# Minibinder swaps against a Chloroflexota winged helix-turn-helix regulator

The target is a winged helix-turn-helix transcriptional regulator from Chloroflexota, possibly just one domain of it. The site is mostly helical, with hydrophobic side chains set among polar and charged ones.

Target sequence: MFSRDFTREKGSVMSKEHPGKPPLPALILQLSRYQAHLYATAFGMSQSRLLFLRELMRTGEISQAELVHLLGMEGTLVTRFVKDMERSGLLTHRRDPHDNRFILVTLTPAGQDIARRMAVFSHTLEAQLLEGLSEEAVAIIRQGFEQIQEKYSSLTQAGNRSASNPARDASGTRE

Starting minibinder, 65 residues: MELKVFDEENVTVKEFLKEAKKALSKDEYDLAKFAFDFIDKIHGGKLTKEQRKKFWENFLEFLES

Here is the predicted structure of the unmutated complex.
Amino acid sequence: MFSRDFTREKGSVMSKEHPGKPPLPALILQLSRYQAHLYATAFGMSQSRLLFLRELMRTGEISQAELVHLLGMEGTLVTRFVKDMERSGLLTHRRDPHDNRFILVTLTPAGQDIARRMAVFSHTLEAQLLEGLSEEAVAIIRQGFEQIQEKYSSLTQAGNRSASNPARDASGTRE
Amino acid sequence: MELKVFDEENVTVKEFLKEAKKALSKDEYDLAKFAFDFIDKIHGGKLTKEQRKKFWENFLEFLES
């Protein structure tokens, strides 16, 4: 008795190689939700706030405009997160003393402490997730995710082609 | 940086951390405690000798990164 013998694909190719197997994007989404839960439990923070801490720990003091670019988030959303995290004592801002148009953002000592704890948590979680896998299997997984990340980045940039023509500062102040 | 506790089978995470404290600075120990408390919670306090060694080496790798 068979219960799920249909494999309907566009292009009319009948195949049983992948019956009931979720597409990779759906799996990636589910894994992201599990990870968000683990981090929320450990830190009481959303993944978006943790991403800010991770990036600011990596870059050090950086302009808010550059942070918008690095995070790939909408500028008004970044401004809201910066204000909320400053209110929580995790980061501070100041006007760039050499160019008053720019706001510089940096982690406070409290923000740095949380970012360091998050870094060790991520490193430890990775060891837990990879337990029982050979070094060869781990290498394949890393390479596969790196390739997938590059593909997503390319597709996202293609989807943003209309944004590639926004008005620009005539002085070319991209850095 | 070697801990003799790694050679014993029936060491709790708590006992392991006591020995680790002797080898680490205050800040390093706080990070180690955070990491191993998480591992302990996941495994219900039951780590094999091999798992303890692997997670300890992983932690040391983090400190060097």

The starting binder lays helices 2 and 3 along the target from Arg116 to Glu131, and also reaches target Phe43. All structures and outcomes here are computed, and none comes from an experiment. Each mutant is made from the template, meaning the best design so far, and compared with it. Swaps always refer to the binder.

## Mutant 1

A35P, K54I and E61F together are predicted to be strongly deleterious. In the template, binder Ala35 sits against target Thr124, while the other two positions only graze the target. The mutant cannot be placed reliably. Proline lacks the backbone NH that a helix uses for hydrogen bonding, so it may distort helix 2.

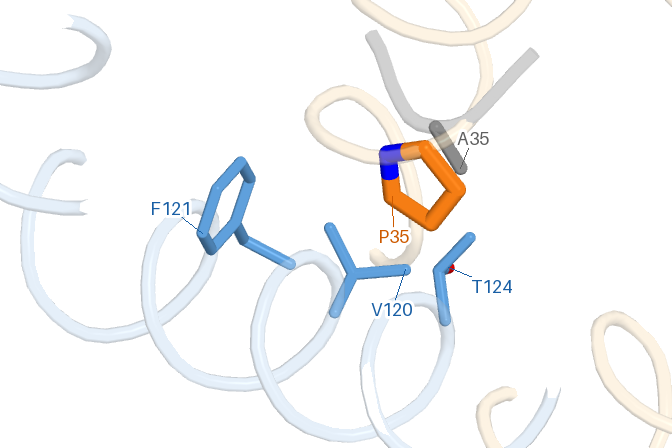
A35P laid onto the template's pose near target Val120, Phe121 and Thr124, with the old side chain gray, the new one orange and target residues blue. Only one of the repeated predictions is pictured each time, with dashes for its possible hydrogen bonds; the text follows the consensus of the predictions, so the two can differ.

## Mutant 2

With I42L, K54R and F62P, the design is predicted to bind far more weakly, and no dependable complex emerges. Binder Phe62 normally covers target Ala119, Val120 and His123. Trading that ring for a helix-breaking proline plausibly costs more than the two conservative swaps.

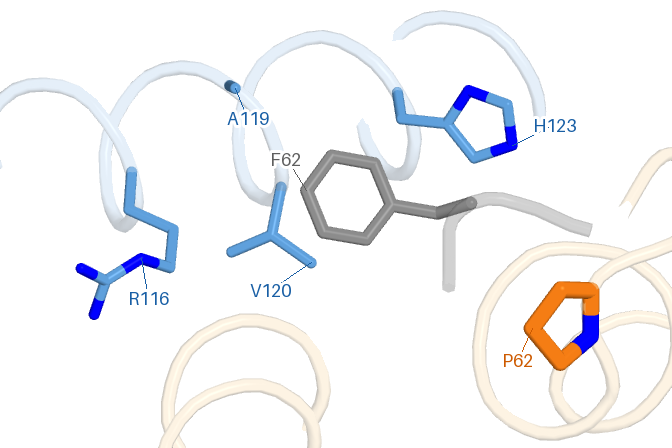
F62P laid onto the template's pose beside target Ala119, Val120 and His123.

## Mutant 3

The mutant carrying D30P, F34Y and F55A is predicted to bind more weakly. Binder Tyr34 keeps the phenylalanine's partners, target Phe43, Arg117 and Phe121. Binder Ala55, however, no longer reaches target Ala127 and Gln128, and binder Gln51 loses its hydrogen bond to target Glu131. These losses, or the proline in helix 2, may outweigh new packing against target Val120 and Thr124.

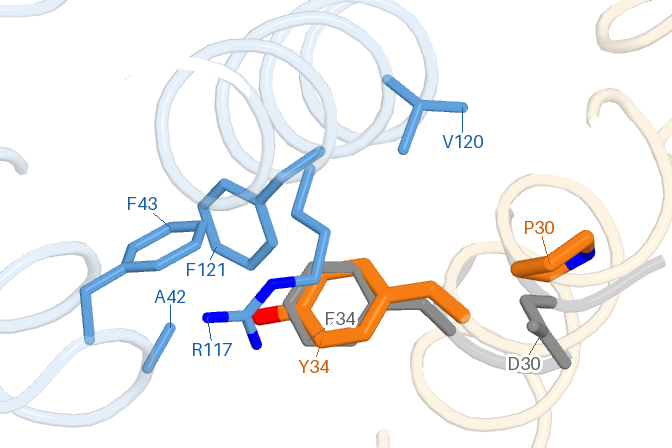
F34Y and D30P with target Phe43, Arg117 and Phe121.

## Mutant 4

Much weaker binding is predicted for F38M, N58A, F59Y and E61D. In the template, binder Asn58 hydrogen-bonds to target His123, and binder Phe38 rests on target Phe121 and Leu125. Alanine has no polar side chain and methionine no flat ring, which may be why the mutant finds no clear position.

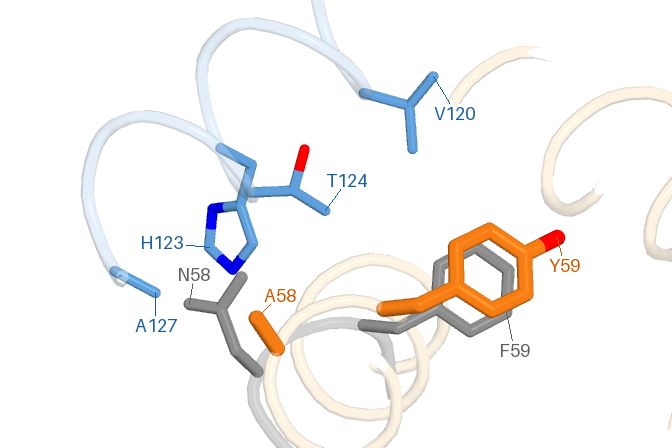
N58A and F59Y with target Val120, His123 and Ala127.

## Mutant 5

F34Q, I42Q and N58Y are predicted to weaken binding sharply, and the new contacts are uncertain. The glutamines put polar amides where binder Phe34 meets two target rings and binder Ile42 leans on target Gln128. Helix 2 probably loses useful hydrophobic surface.

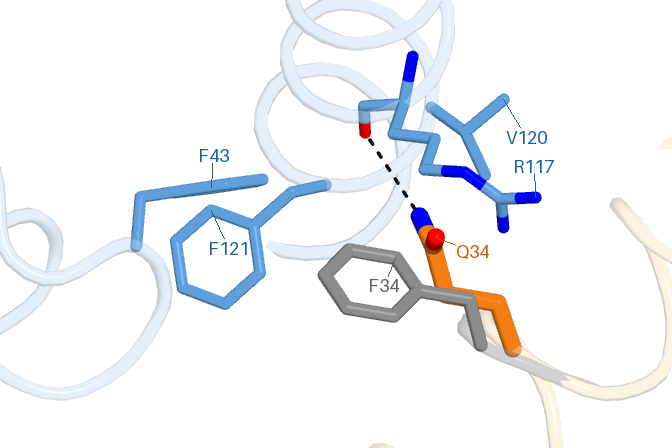
F34Q among target Phe43, Arg117 and Phe121.

## Mutant 6

Combining A35H, F38Y and Q51H is predicted to be highly deleterious. With no trustworthy placement, the explanation rests on the old contacts. Binder His35 may crowd target Thr124, and binder Tyr38 would bring a hydroxyl toward the nonpolar target residues Phe121 and Leu125.

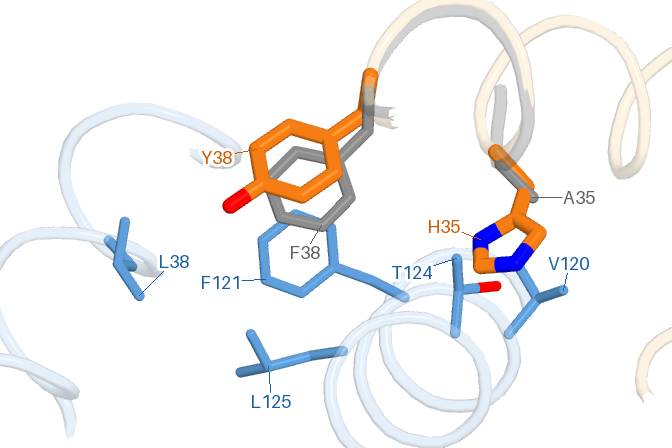
F38Y and A35H laid onto the template's pose near target Phe121, Thr124 and Leu125.

## Mutant 7

After F34H, F38Y and F59E, the binder is predicted to bind much more weakly, and it has no well-defined seat. Three interface phenylalanines become more polar at once. Glutamate seems especially ill suited to replace binder Phe59, which lies against target Val120.

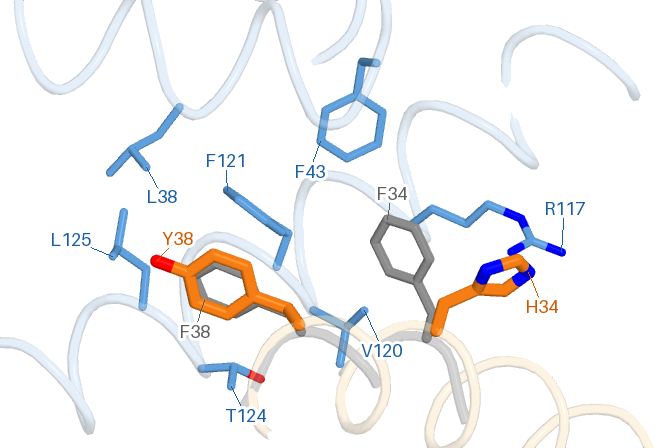
F34H and F38Y laid onto the template's pose by target Phe43, Phe121 and Leu125.

## Mutant 8

With E2K, K21R, I39L and R52Y, the design is predicted to bind more tightly. Of these, only binder position 39 touches the target steadily, and its packing moves from target Thr124 to Gln128. Binder Leu31 gains target Val120 and binder Phe38 gains target Thr124. Meanwhile binder Ala35 leaves target Thr124, binder Phe55 leaves target Ala127, and binder Gln51 drops its hydrogen bond.

The rearranged packing may help, or the three outlying swaps may steady the fold. All four are carried forward in the new template.

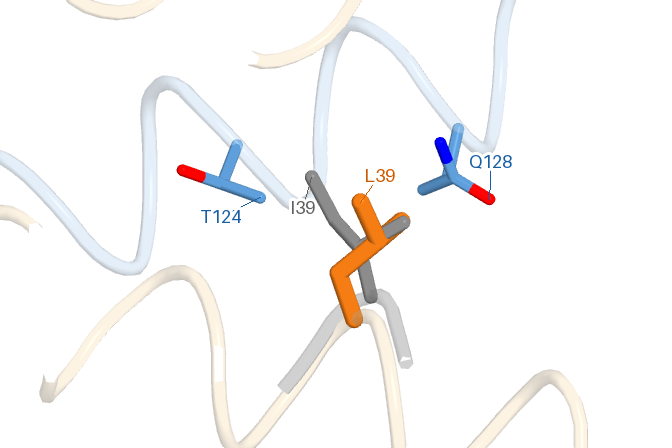
I39L beside target Thr124 and Gln128.

## Mutant 9

A35Q, F38L and N58Y are predicted to be deleterious. Binder Gln35 adds a hydrogen bond to target Thr124, but binder Leu38 exchanges target Thr124 and Leu125 for Ala42. Binder Tyr58 lies on target Thr124 and Ala127 and keeps only its backbone hydrogen bond to target His123. Binder Phe34 also parts from target Phe121, so the new contacts apparently fail to repay the old ones.

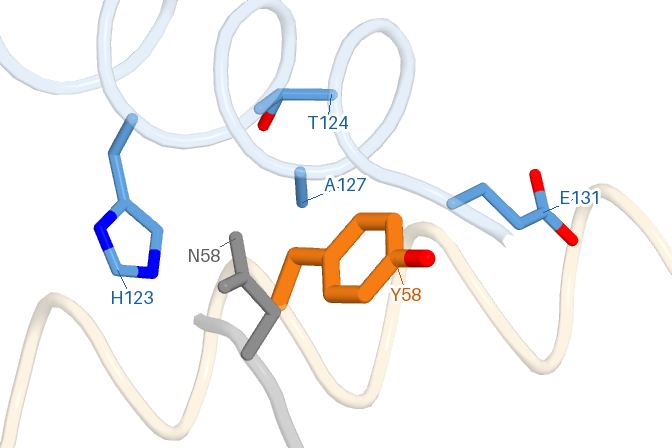
N58Y with target His123, Thr124 and Ala127.

## Mutant 10

L39Y, F59Y, E61R and F62W bring a large drop in predicted binding and leave the complex unresolved. Every swap adds bulk. Binder Phe59 and Phe62 already meet target Val120 in the template, so larger rings may not fit there.

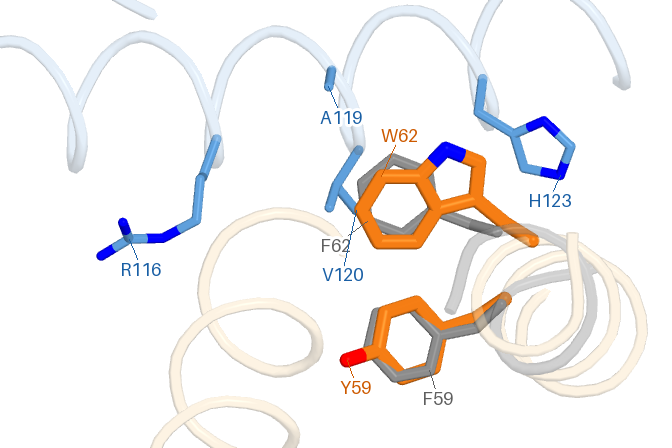
F62W and F59Y around target Ala119, Val120 and His123.

## Mutant 11

The L31F, F34L and L39T mutant is predicted to bind far more weakly, with no reliable docking. In the template, binder Leu31 fits against target Arg116, Arg117 and Val120, where a ring may be too bulky. Binder Leu34 stays hydrophobic but offers no aromatic face to target Phe43 and Phe121, so shape may matter too.

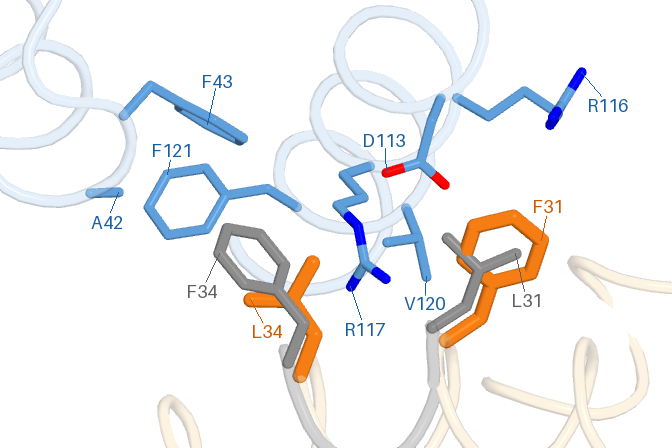
F34L and L31F with target Phe43, Arg116, Arg117 and Phe121.

## Mutant 12

Together, I42V, K54P, N58F and F59Y are predicted to be severely deleterious. The mutant's position is uncertain. Likely causes include the proline within helix 3 and the inability of binder Phe58 to offer target His123 a side-chain hydrogen bond.

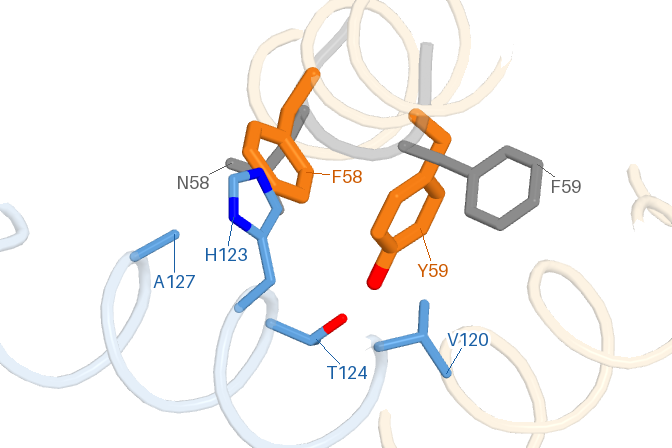
N58F and F59Y laid onto the template's pose near target Val120, His123 and Ala127.

## Mutant 13

Together, K18E, L39I and D40N are predicted to be beneficial. Binder position 39 returns to isoleucine, which now touches both target Thr124 and Gln128. Binder Phe38 gives up target Thr124, and binder His43 loses its hydrogen bond to target Gln128.

Binder Glu18 and Asn40 make no lasting target contact, though their altered charges could affect the fold. Since I39L and its reversal each accompany a gain, the contacts do not settle the cause. This mutant becomes the template.

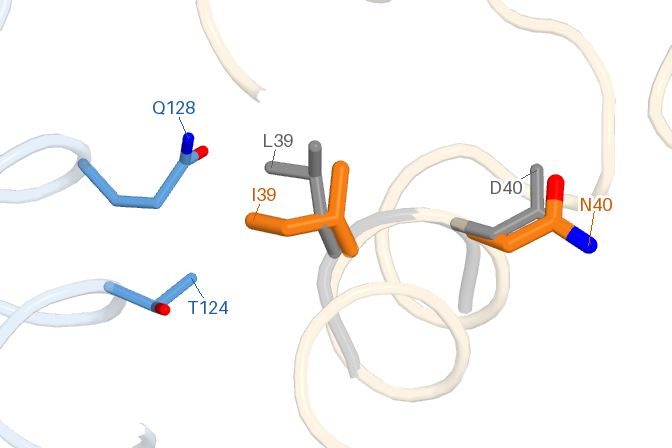
L39I and D40N with target Thr124 and Gln128.

## Mutant 14

Far weaker binding is predicted with F34H, A35P, F55Y and F62V, and no convincing complex forms. Both contact helices probably suffer. Helix 2 takes a proline and a polar ring, while helix 3 loses the broad side chain covering target Ala119, Val120 and His123.

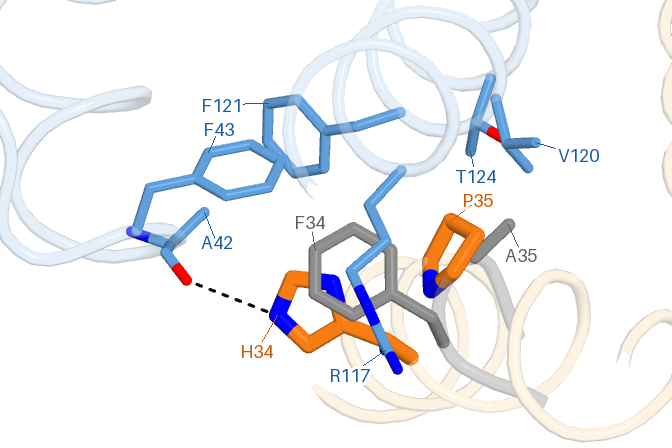
F34H and A35P near target Phe43, Val120, Phe121 and Thr124.

## Mutant 15

F34A, F38Y, I39N and F62A are predicted to be very deleterious. The alanines remove two rings that each touch three target residues, and asparagine replaces the hydrocarbon against target Thr124 and Gln128. So much lost packing could explain why the binder cannot be positioned with confidence.

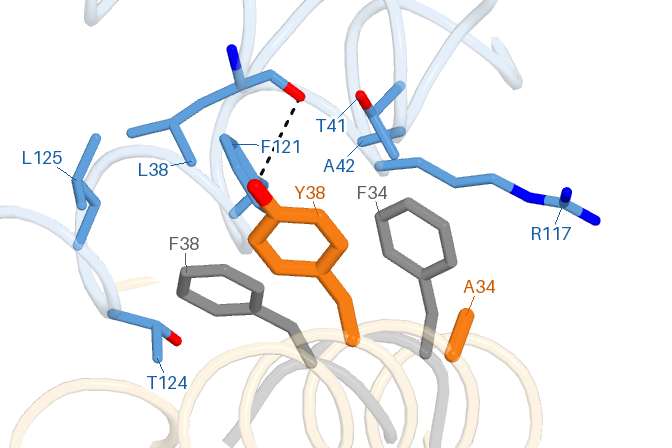
F38Y and F34A with target Arg117, Phe121 and Leu125.

## Mutant 16

Carrying F34M, A35P, K54M and E61R, the design is predicted to bind much more weakly. Binder Met34 holds target Phe43 and Phe121 but loses Arg117. Binder Met54 cannot keep the template lysine's salt bridge to target Glu131, and binder Arg61 only brushes target His123. Binder Pro35 still packs, and binder Asp30 gains a salt bridge to target Arg117, but the lost contacts and possible helix strain seem to dominate.

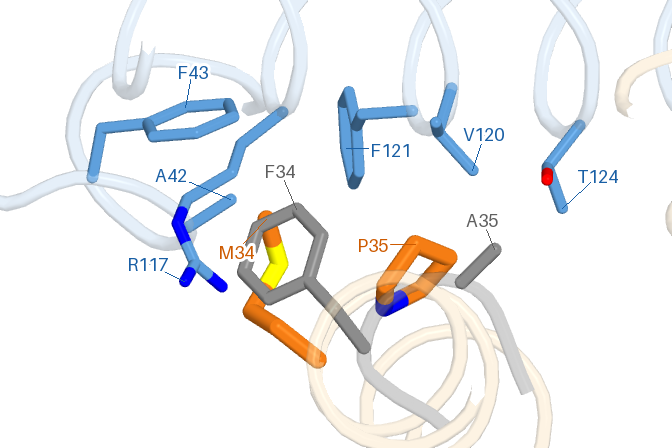
F34M and A35P with target Phe43, Arg117, Phe121 and Thr124.

## Mutant 17

Predicted binding weakens greatly with F34E, F38Y, I42R and E61S. Binder Glu34 forms a salt bridge with target Arg117 but abandons target Phe43 and Phe121. Binder Tyr38 loses target Leu125, and binder Arg42 hydrogen-bonds to target Gln128 instead of packing against it. Polar links appear to be poor substitutes for nonpolar packing here.

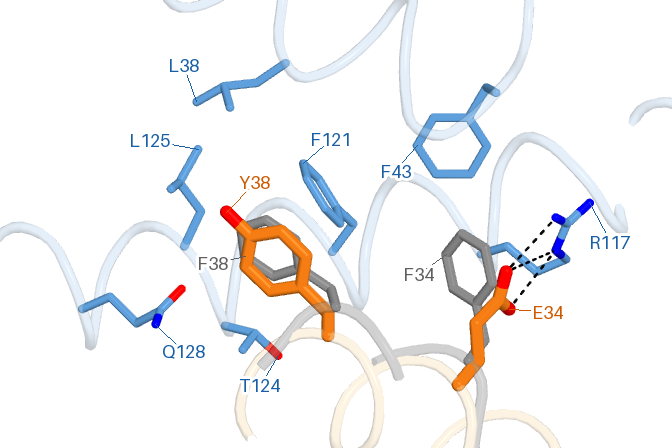
F34E and F38Y with target Phe43, Arg117, Phe121 and Leu125.

## Mutant 18

The set L31M, F34D, A35L and E61Y is predicted to be strongly deleterious, and its contacts cannot be assigned. Binder Asp34 would put a charge beside target Phe43 and Phe121. Binder Leu35 also needs more room against target Val120 and Thr124, which might shift helix 2.

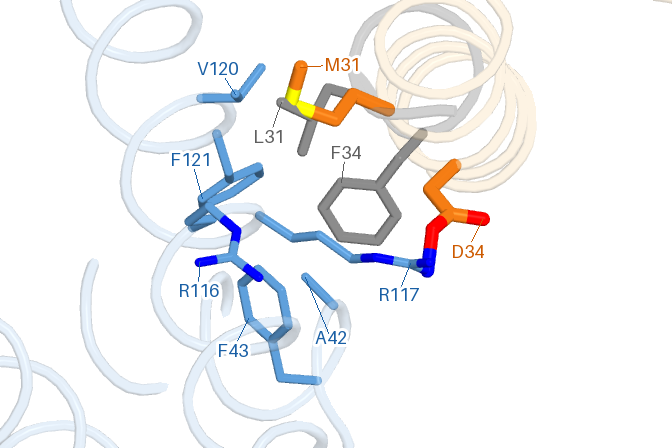
F34D and L31M near target Phe43, Arg116, Arg117 and Phe121.

## Mutant 19

F34D, A35I, F38W and I42Y give a mutant predicted to bind far more weakly. Binder Asp34 pairs with target Arg117 but loses all the ring's packing. Binder Ile35 adds target Phe121, yet binder Trp38 misses target Leu125 and binder Tyr42 leaves the interface. As in mutant 17, a salt bridge seems unable to offset the lost packing.

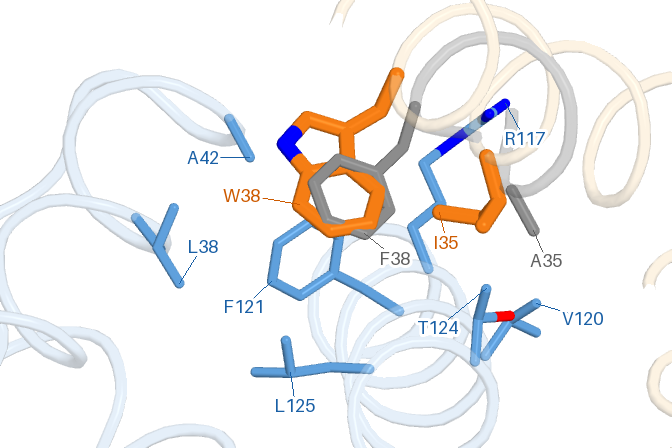
A35I and F38W with target Val120, Phe121, Thr124 and Leu125.

## The best design

Mutant 13 is the best overall and is predicted to bind far more tightly than the start, in a confidently modelled complex.

Final sequence: MKLKVFDEENVTVKEFLEEARKALSKDEYDLAKFAFDFINKIHGGKLTKEQYKKFWENFLEFLES

It differs from the start by E2K, K18E, K21R, D40N and R52Y. None of these contacts the target steadily, so their benefit is presumably indirect, and no single swap can take the credit.

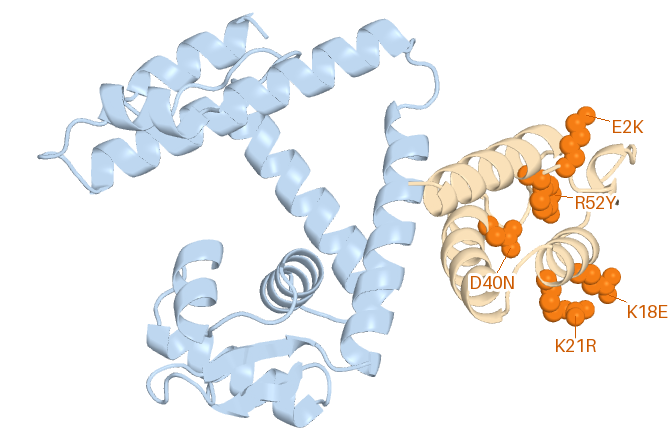
The final complex, with the target pale blue, the binder pale orange and side chains that differ from the start as orange spheres.

## What this target wants

The predictions favor a hydrophobic face on binder helix 2, built around Phe34 and Phe38. The first ring meets target Phe43, Arg117 and Phe121, and the second meets target Phe121 and Leu125. Around them, binder Leu31, a small Ala35, Ile39 and Ile42 follow the target helix from Arg116 to Gln128. Leucine also serves at binder position 39.

On helix 3, the favored arrangement has binder Phe55 on target Thr124, with binder Phe59 and Phe62 around target Val120. Polar contacts complete it: binder Asn58 hydrogen-bonds to target His123, and binder Lys54 pairs with target Glu131.

Because the swaps come in groups, each preference is an inference. Overall, the predictions argue against proline in either contact helix, against resizing the interface phenylalanines or making them polar, and against trading their packing for a salt bridge. They favor keeping this face intact and varying the positions away from it.